The target is a bacterial OB-fold domain-containing protein from Gammaproteobacteria.

Target sequence (residues cited without a prefix): MQAHNVFMKLKAAQWFAVALFATSVLMVEAAYTGPGSNVGSTTVSAILKQPQDDMRVVLKGKLVRKVKHETYMFSDGTGEILADIDDKDFPAQPVDAKTKVEIMGEVDVDRRSGVEIDVKSLRIIGQ

Starting antibody Fv (heavy chain H: and light chain L:, each numbered sequentially): VH: EVQLQQSGAELVRPGASVKLSCTASGFTTRVYSVHWVKQRPEQGLEWIGRIDLYKGEIRYAPKFQDKATITADTSSNTAYLQLSSLTSEDTAVYYCTRFSRLGNIYELYWGQGTTLTVSS VL: DIQMTQTTSSLSASLGDRVTISCRASQDIDVDLNWYQQKPDGTVKLLIYYASYLYSGVPSRFSGSGSGTDYSLTISNLEQEDIATYFCQQGKEYPDTFGGGTKVEIK

Modelled complex:
Amino acid sequence: MQAHNVFMKLKAAQWFAVALFATSVLMVEAAYTGPGSNVGSTTVSAILKQPQDDMRVVLKGKLVRKVKHETYMFSDGTGEILADIDDKDFPAQPVDAKTKVEIMGEVDVDRRSGVEIDVKSLRIIGQ
Amino acid sequence: EVQLQQSGAELVRPGASVKLSCTASGFTTRVYSVHWVKQRPEQGLEWIGRIDLYKGEIRYAPKFQDKATITADTSSNTAYLQLSSLTSEDTAVYYCTRFSRLGNIYELYWGQGTTLTVSS
Amino acid sequence: DIQMTQTTSSLSASLGDRVTISCRASQDIDVDLNWYQQKPDGTVKLLIYYASYLYSGVPSRFSGSGSGTDYSLTISNLEQEDIATYFCQQGKEYPDTFGGGTKVEIK
Repeated sequence: MQAHNVFMKLKAAQWFAVALFATSVLMVEAAYTGPGSNVGSTTVSAILKQPQDDMRVVLKGKLVRKVKHETYMFSDGTGEILADIDDKDFPAQPVDAKTKVEIMGEVDVDRRSGVEIDVKSLRIIGQ
Repeated sequence: EVQLQQSGAELVRPGASVKLSCTASGFTTRVYSVHWVKQRPEQGLEWIGRIDLYKGEIRYAPKFQDKATITADTSSNTAYLQLSSLTSEDTAVYYCTRFSRLGNIYELYWGQGTTLTVSS
Repeated sequence: DIQMTQTTSSLSASLGDRVTISCRASQDIDVDLNWYQQKPDGTVKLLIYYASYLYSGVPSRFSGSGSGTDYSLTISNLEQEDIATYFCQQGKEYPDTFGGGTKVEIK
């Protein structure tokens, strides 16, 4: 009965975000996501299992369908997650459901009762 | 077997306050919101507001901002709607809904409704 | 606030008929629209989300379409259990708002 206390409300976001943001390591880690960073290596399934608001992510996969204006379903093979991608961030070459892409952005939790990626960058990495 | 169980019917006098409850069971999602909806025959369905159970964020429709107070007790999986300074305009059926969008999962459930009658 | 209008408040149809219910938004809602079924006993269920996605467990005779401001719900083969009131709801902007409902009855 205590799984829903204030600690659970803050468990994932506060412990990871405070640990990452409470140290000067945050400034060094904003651009670096490789081995040794405090930004976890991640997959869609890992994000959905324990969502952390404002977590920066880099994901490789496909935009499997358009859900609505500037919102797509993204899959990396481990699961599906909504991705918010401004029209201006698309490359000149067409992107379809078979195009392999890399997205970089931030996890956005609880905006209108959901979990999605606020995409900052999209690039084609294969077909 | 998921369930949203709402509290029983209420008969109250004008000027009083009432607190309605909505208890969830069988759900496994950890990122969700609870919404409250008012239904009257001539005014239809009106969204009252919501509470986000991950961050505790609360949002109200402007019409209900001075009438309604939404709270939750996560230890009991229960959300509450408190209505103050009751008038005959508050006589309605009140529904709670639970919404979660996580990956390709889209979950939206309605409670059975609670009838509130405000009568002198 | 975005106003949702269902101009038909009730309709009667025969079993097996194709029934279409319309919903209009006062501004573009970018397919952020749900359809709900409310049975006479007051129970409410989601049928369609994002204007056209069929909710889990909903019979395939239900379908939704539309974009921008104009949306519709279609029941391709009306059955007795489809006697209900149908509501649209936009989720584009707070506050969420509902259409006035369309009651479907069997002749």

All structures and binding outcomes here are predicted by computation, and none is measured.

## Round 1: L:Y94F

L:Y94F is predicted to be neutral, so the starting design remains the running best. In CDR-L3, either ring rests against target R112, which suggests that the tyrosine hydroxyl adds little at this stage. A backbone hydrogen bond between H:R101 and target S113 disappears without evident cost.

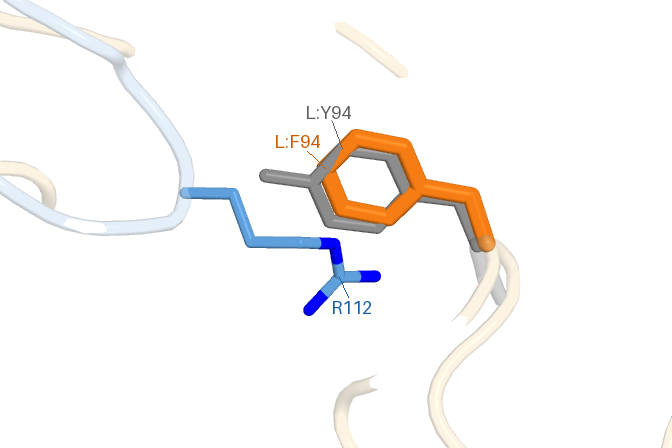
L:Y94F beside target R112, with the old side chain in gray, the new one in orange and the target in blue. Dashes in these pictures mark polar contacts in a single prediction; the discussion ignores those that don't recur across predictions.

## Round 2: L:V31I

L:V31I leaves predicted affinity about level and is not kept. Isoleucine adds a carbon to this CDR-L1 side chain but meets the same partner as valine, target K68. Next door, L:D30 gives up its hydrogen bond to the backbone of target H69.

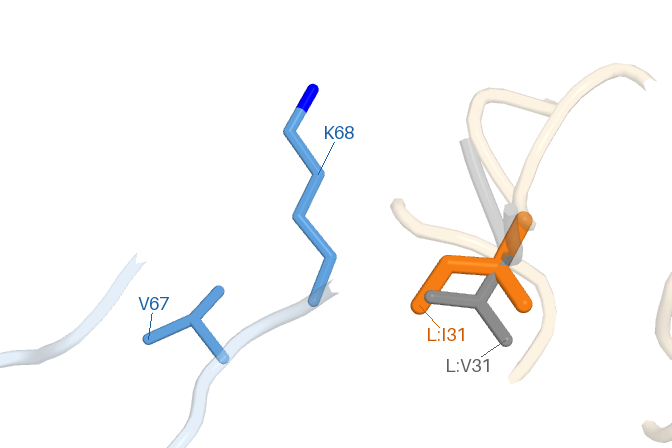
L:V31I with target V67 and K68.

## Round 3: H:F99Y

With H:F99Y, the design ranks about the same, and phenylalanine stays. This CDR-H3 ring lies against target R112, and as tyrosine it also reaches target S113. The hydroxyl appears to fit, but it gains no hydrogen bond to the target.

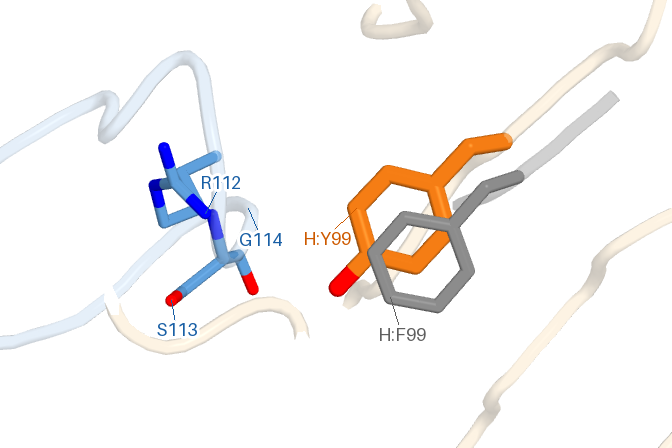
H:F99Y with target R112, S113 and G114.

## Round 4: H:I105K

H:I105K is predicted to be beneficial and enters the running best. Neither isoleucine nor lysine at this CDR-H3 position makes lasting contact with the target, so the contacts do not explain the gain. Trading a hydrophobic side chain for a charged one might alter the loop's conformation or solvation.

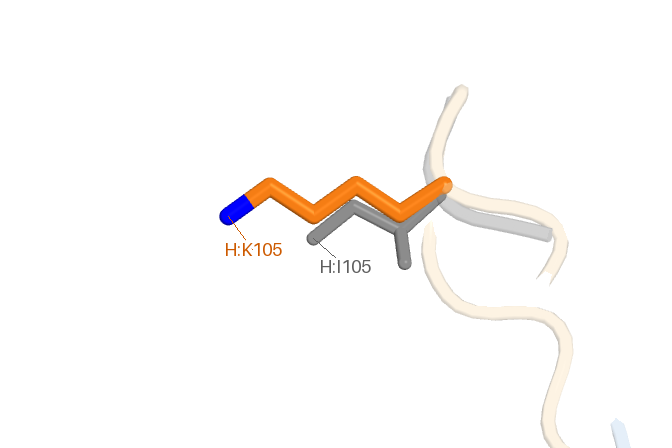
H:I105K, with no target residue near enough to be drawn.

## Round 5: H:S100Q

Predicted affinity falls with H:S100Q, and the change is dropped. The small CDR-H3 serine only grazes target S113, and glutamine finds no stable partner. The binder shifts on the target, and L:V31 loses touch with target K68. A longer side chain may be hard to accommodate here without moving the wider interface.

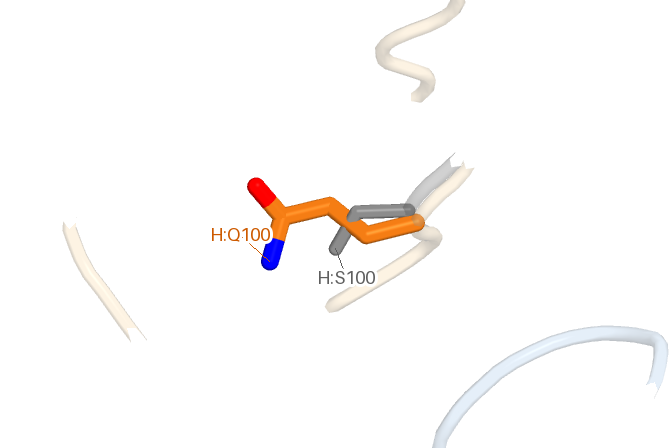
H:S100Q, with the old binder overlaid on the new pose and no target residue near enough to be drawn.

## Round 6: L:V31D + L:D32R + L:Y53E + L:G91R

The predicted effect of L:V31D + L:D32R + L:Y53E + L:G91R is strongly negative, and the running best stands. Beforehand, L:V31 touches target K68 and L:D32 forms a salt bridge with it. L:Y53 in CDR-L2 skims the target strand from R65 to V67, and the backbone of L:G91 in CDR-L3 hydrogen-bonds to target R112.

The variant cannot be placed reliably on the target, so its contacts are unknown. Putting arginines near target K68 and R112 plausibly causes repulsion, although no single change can be blamed.

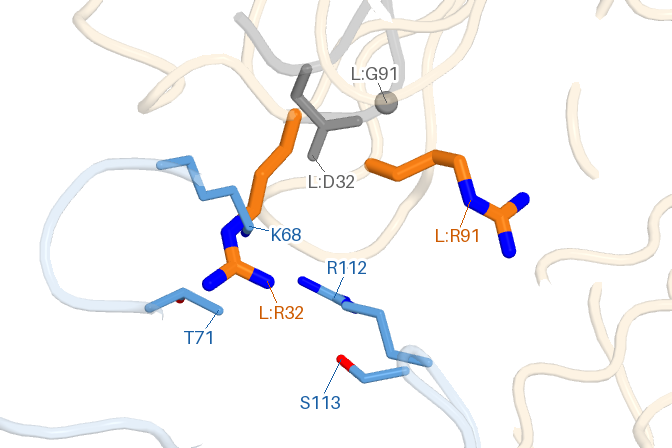
L:D32R + L:G91R with target K68, T71, R112 and S113.

## Round 7: L:G91D

With L:G91D, predicted affinity rises, and the change is carried forward. Aspartate keeps the backbone hydrogen bond that glycine makes to target R112, so the gain shows up in no new contact. A reasonable inference is that extra negative charge suits the nearby arginine. That would also fit round 6, where this position receives a positive charge among other changes.

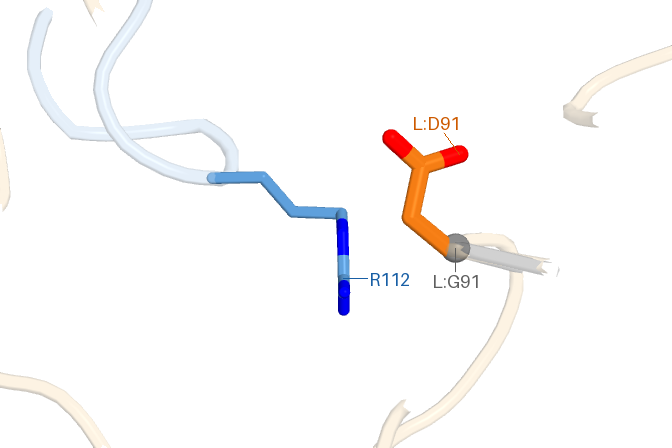
L:G91D beside target R112, with the old binder overlaid on the new pose.

## Round 8: H:R30K

H:R30K has no appreciable predicted effect and is set aside. The change preserves the positive charge at this CDR-H1 position, and neither side chain engages the target consistently. H:Y54 picks up a hydrogen bond to the backbone of target P51, but an added bond need not improve the whole design.

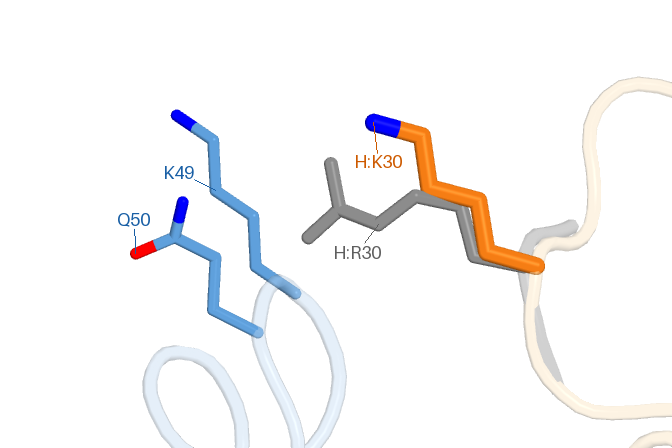
H:R30K with target K49 and Q50.

## Round 9: H:K55Y + H:E57R + L:Y50V + L:D96Y

H:K55Y + H:E57R + L:Y50V + L:D96Y ranks lower than the running best and is discarded. In CDR-H2, H:K55Y exchanges a salt bridge with target D53 for a hydrogen bond to its backbone. H:E57R takes over that salt bridge, but trades one like-charged neighbor, target D110, for another, target R111.

L:Y50V leaves only a glancing contact with target V67, while L:D96Y in CDR-L3 replaces the salt bridge to target R112 with simple packing. H:R101 also loses packing against target G114 and E116. The losses seem to outweigh the gains, though their shares cannot be separated.

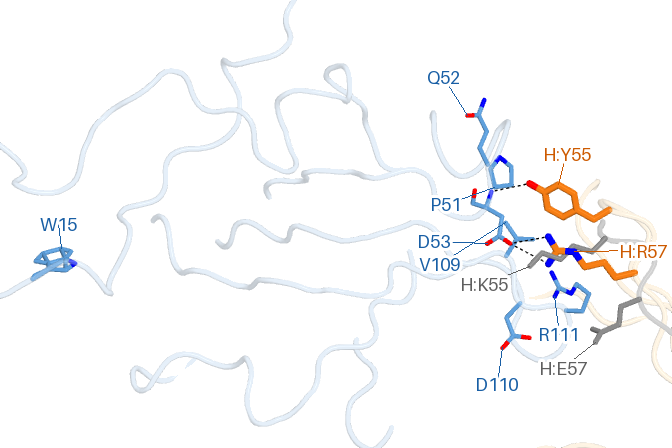
H:K55Y + H:E57R with target residues including D53, V109, D110 and R111.

## Round 10: H:R101P

H:R101P is predicted to be strongly deleterious, so arginine is retained. This CDR-H3 arginine lies along target L82, G114 and E116, forms a salt bridge with E116, and pairs its backbone with that of target V115.

Proline touches target G114 and V115, but it has neither a charge nor a backbone NH, and both the salt bridge and the hydrogen bond vanish. The binder moves, and H:L102 comes away from target L48 and V115. The arginine probably anchors the loop through side chain and backbone together.

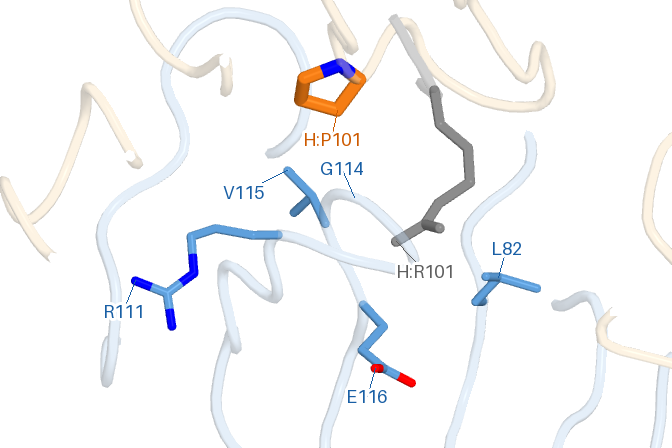
H:R101P with target L82, R111, G114, V115 and E116.

## Round 11: L:Y94D

L:Y94D ranks level with the running best and is not adopted. Tyrosine's packing against target R112 gives way to a salt bridge with target R111. The heavy chain gains hydrogen bonds along target R111 to S113, but L:D91 loses its bond to R112, and some heavy-chain packing goes too. The exchanges appear to cancel.

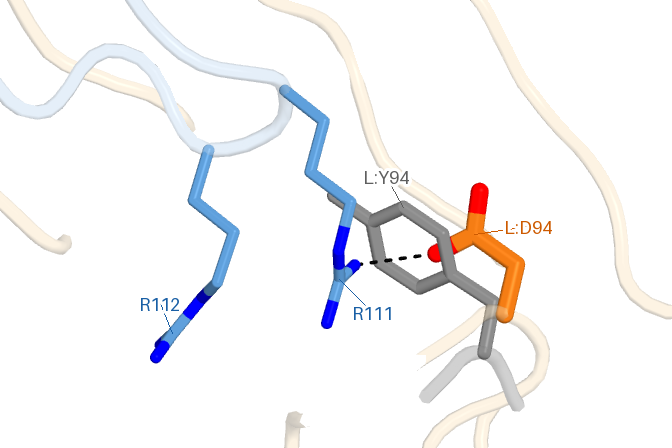
L:Y94D with target R111 and R112.

## Round 12: H:L102S + L:D30L + L:Y53F + L:E93L

Predicted affinity falls sharply with H:L102S + L:D30L + L:Y53F + L:E93L, and none of these is kept. In CDR-H3, H:L102 sits against the hydrophobic target residues L48 and V115, which serine scarcely reaches. L:D30L gives up contact with target H69, L:Y53F settles more closely on target V67, and L:E93L stays at the fringe of target R112.

H:R101 also loses packing against target G114 and E116. Uncovering the hydrophobic patch is a plausible cause of the fall, but this round does not isolate it.

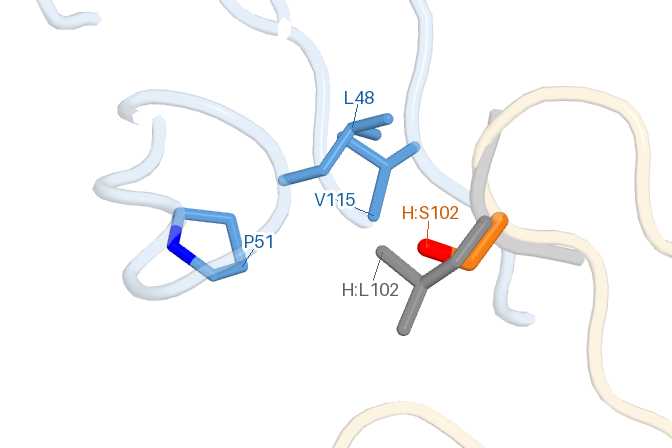
H:L102S with target L48, P51 and V115.

## Round 13: H:G56R + H:F99L + L:Y55K + L:E93D

H:G56R + H:F99L + L:Y55K + L:E93D ranks higher, and all four changes join the running best. H:F99, which by now rests on target S113, becomes a leucine lying against target R112. H:G56R in CDR-H2 and L:Y55K in CDR-L2 have no persistent target contact before or after, and L:E93D keeps a negative charge at the edge of R112.

Elsewhere, H:R101 gains a salt bridge to target D110 while losing packing against L82 and E116, and H:K55 loses packing against target D53. New hydrogen bonds link the H:S33 backbone to target S113 and H:R50 to the backbone of target R111. The benefit may come from this rearranged polar network, but no individual change can claim it.

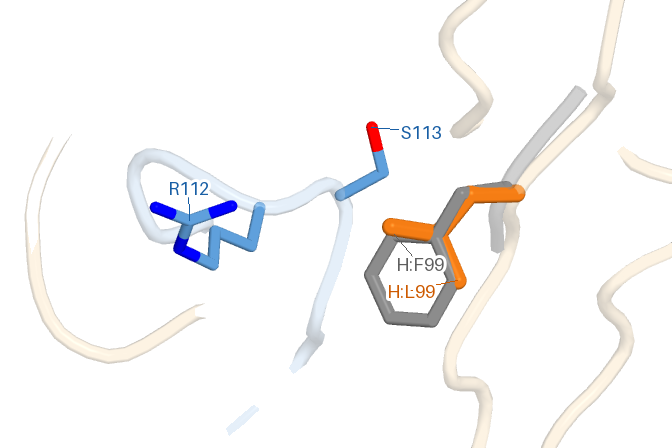
H:F99L with target R112 and S113.

## Round 14: H:S100H

For H:S100H the predicted effect is negative, and serine stays. Both residues merely brush target S113, while H:K55 loses its contact with target D110. Glutamine and histidine are both larger than serine and both rank lower, which suggests that this position has little spare room.

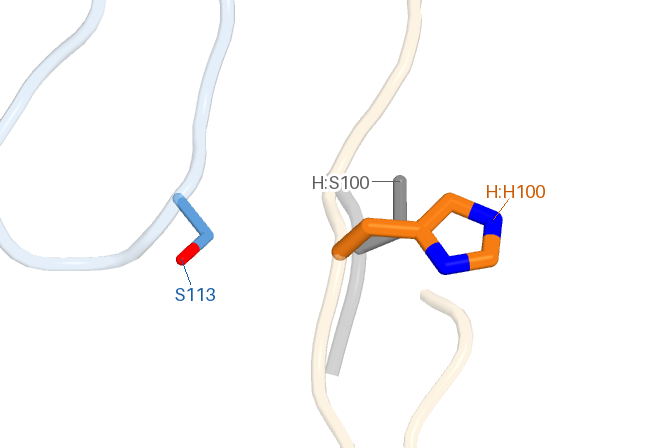
H:S100H beside target S113.

## Round 15: H:G103R + L:D30G + L:Y50H + L:Y94R

H:G103R + L:D30G + L:Y50H + L:Y94R ranks far lower, leaving the running best unchanged. Before the changes, H:G103 in CDR-H3 lightly touches target L48, M73, E80 and I81. L:D30 meets target K68 and H69, L:Y50 covers target V67, and L:Y94 lies against target R112 while hydrogen-bonding to the R111 backbone.

No dependable arrangement of the complex emerges for the variant, so any explanation is tentative. Arginine may crowd the space that H:G103 occupies, L:R94 may repel the target's arginines, and the other changes may weaken existing packing.

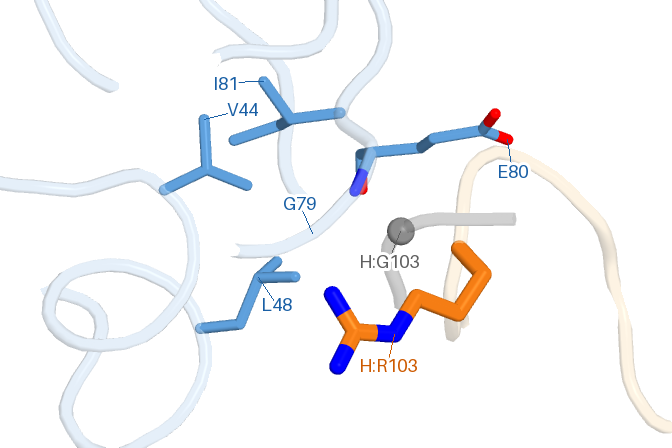
H:G103R with target V44, L48, G79, E80 and I81, the variant overlaid on the earlier design's pose.

## Round 16: H:L99A

H:L99A is predicted to be deleterious, and leucine is kept. Alanine loses leucine's contact with target R112, and the hydrogen bond from H:R50 to the backbone of target R111 goes as well. Phenylalanine, tyrosine and leucine all reach the target from here, so sufficient bulk seems to matter more than an aromatic ring.

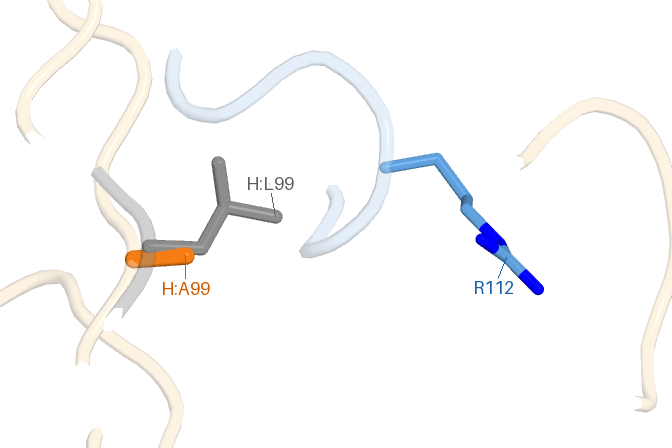
H:L99A beside target R112.

## Round 17: L:D32W

L:D32W lowers predicted affinity and is not retained. Tryptophan at this CDR-L1 position touches target K68 and R112, but cannot reproduce aspartate's salt bridge with K68. L:D91 also loses packing against target R112, and H:R50 its bond to the R111 backbone. A broader side chain appears to be a poor substitute for the complementary charge.

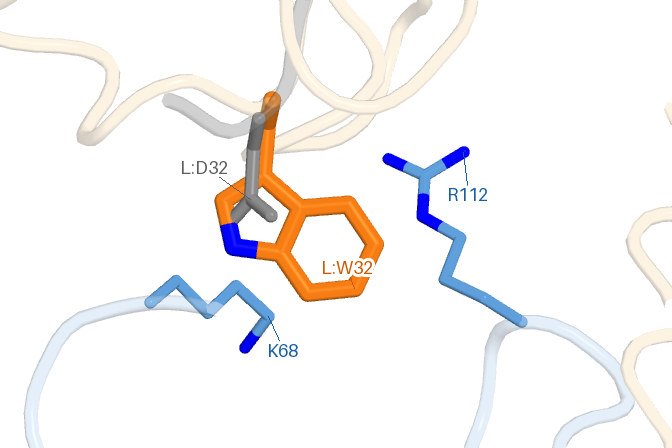
L:D32W with target K68 and R112.

## The final design and what the predictions favor

The best design overall is the one from round 13, which ranks far higher than the start. It carries H:G56R + H:F99L + H:I105K + L:Y55K + L:G91D + L:E93D, and its interface is predicted with confidence.

Final sequence: VH: EVQLQQSGAELVRPGASVKLSCTASGFTTRVYSVHWVKQRPEQGLEWIGRIDLYKREIRYAPKFQDKATITADTSSNTAYLQLSSLTSEDTAVYYCTRLSRLGNKYELYWGQGTTLTVSS VL: DIQMTQTTSSLSASLGDRVTISCRASQDIDVDLNWYQQKPDGTVKLLIYYASYLKSGVPSRFSGSGSGTDYSLTISNLEQEDIATYFCQQDKDYPDTFGGGTKVEIK

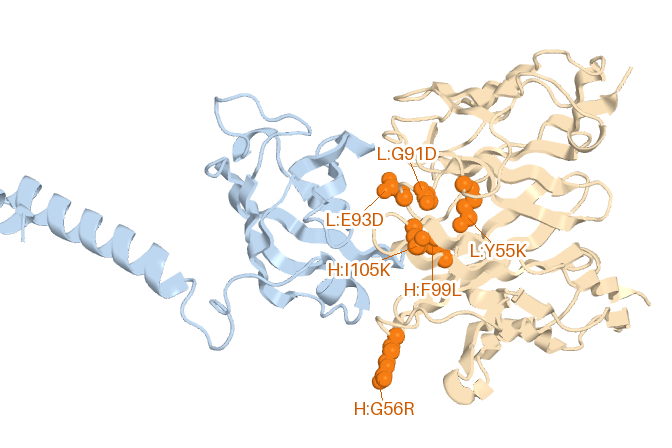
The whole final complex, with the target in pale blue, the binder in pale orange and side chains that differ from the start as orange spheres.

The predictions favor a CDR-H3 that pairs its backbone with the target strand from S113 to V115. Arginine at H:101 does this while forming salt bridges to target D110 and E116. Around it, the preferred side chains are a sizeable hydrophobic one at H:99 against target R112 and a small one at H:100. Leucine at H:102 against target V115 and glycine at H:103 also look worth keeping, although that evidence comes from combined changes. Lysine is favored over isoleucine at H:105 for reasons the contacts do not reveal.

On the light chain, the predictions favor acidic residues facing the target's basic ones: L:D32 for K68, and L:D91 and probably L:D96 for R112. L:Y50 supplies an aromatic surface for target V67, while L:94 tolerates phenylalanine or aspartate in the designs tested. H:V31, H:Y54 and H:K55 extend the modelled interface around target V109, with the lysine pairing with target D53.

The predictions argue against proline at H:101, larger residues at H:100, alanine at H:99 and loss of the acid at L:32. More tentatively, they also disfavor a small polar residue at H:102 and new light-chain arginines facing target K68 or R112.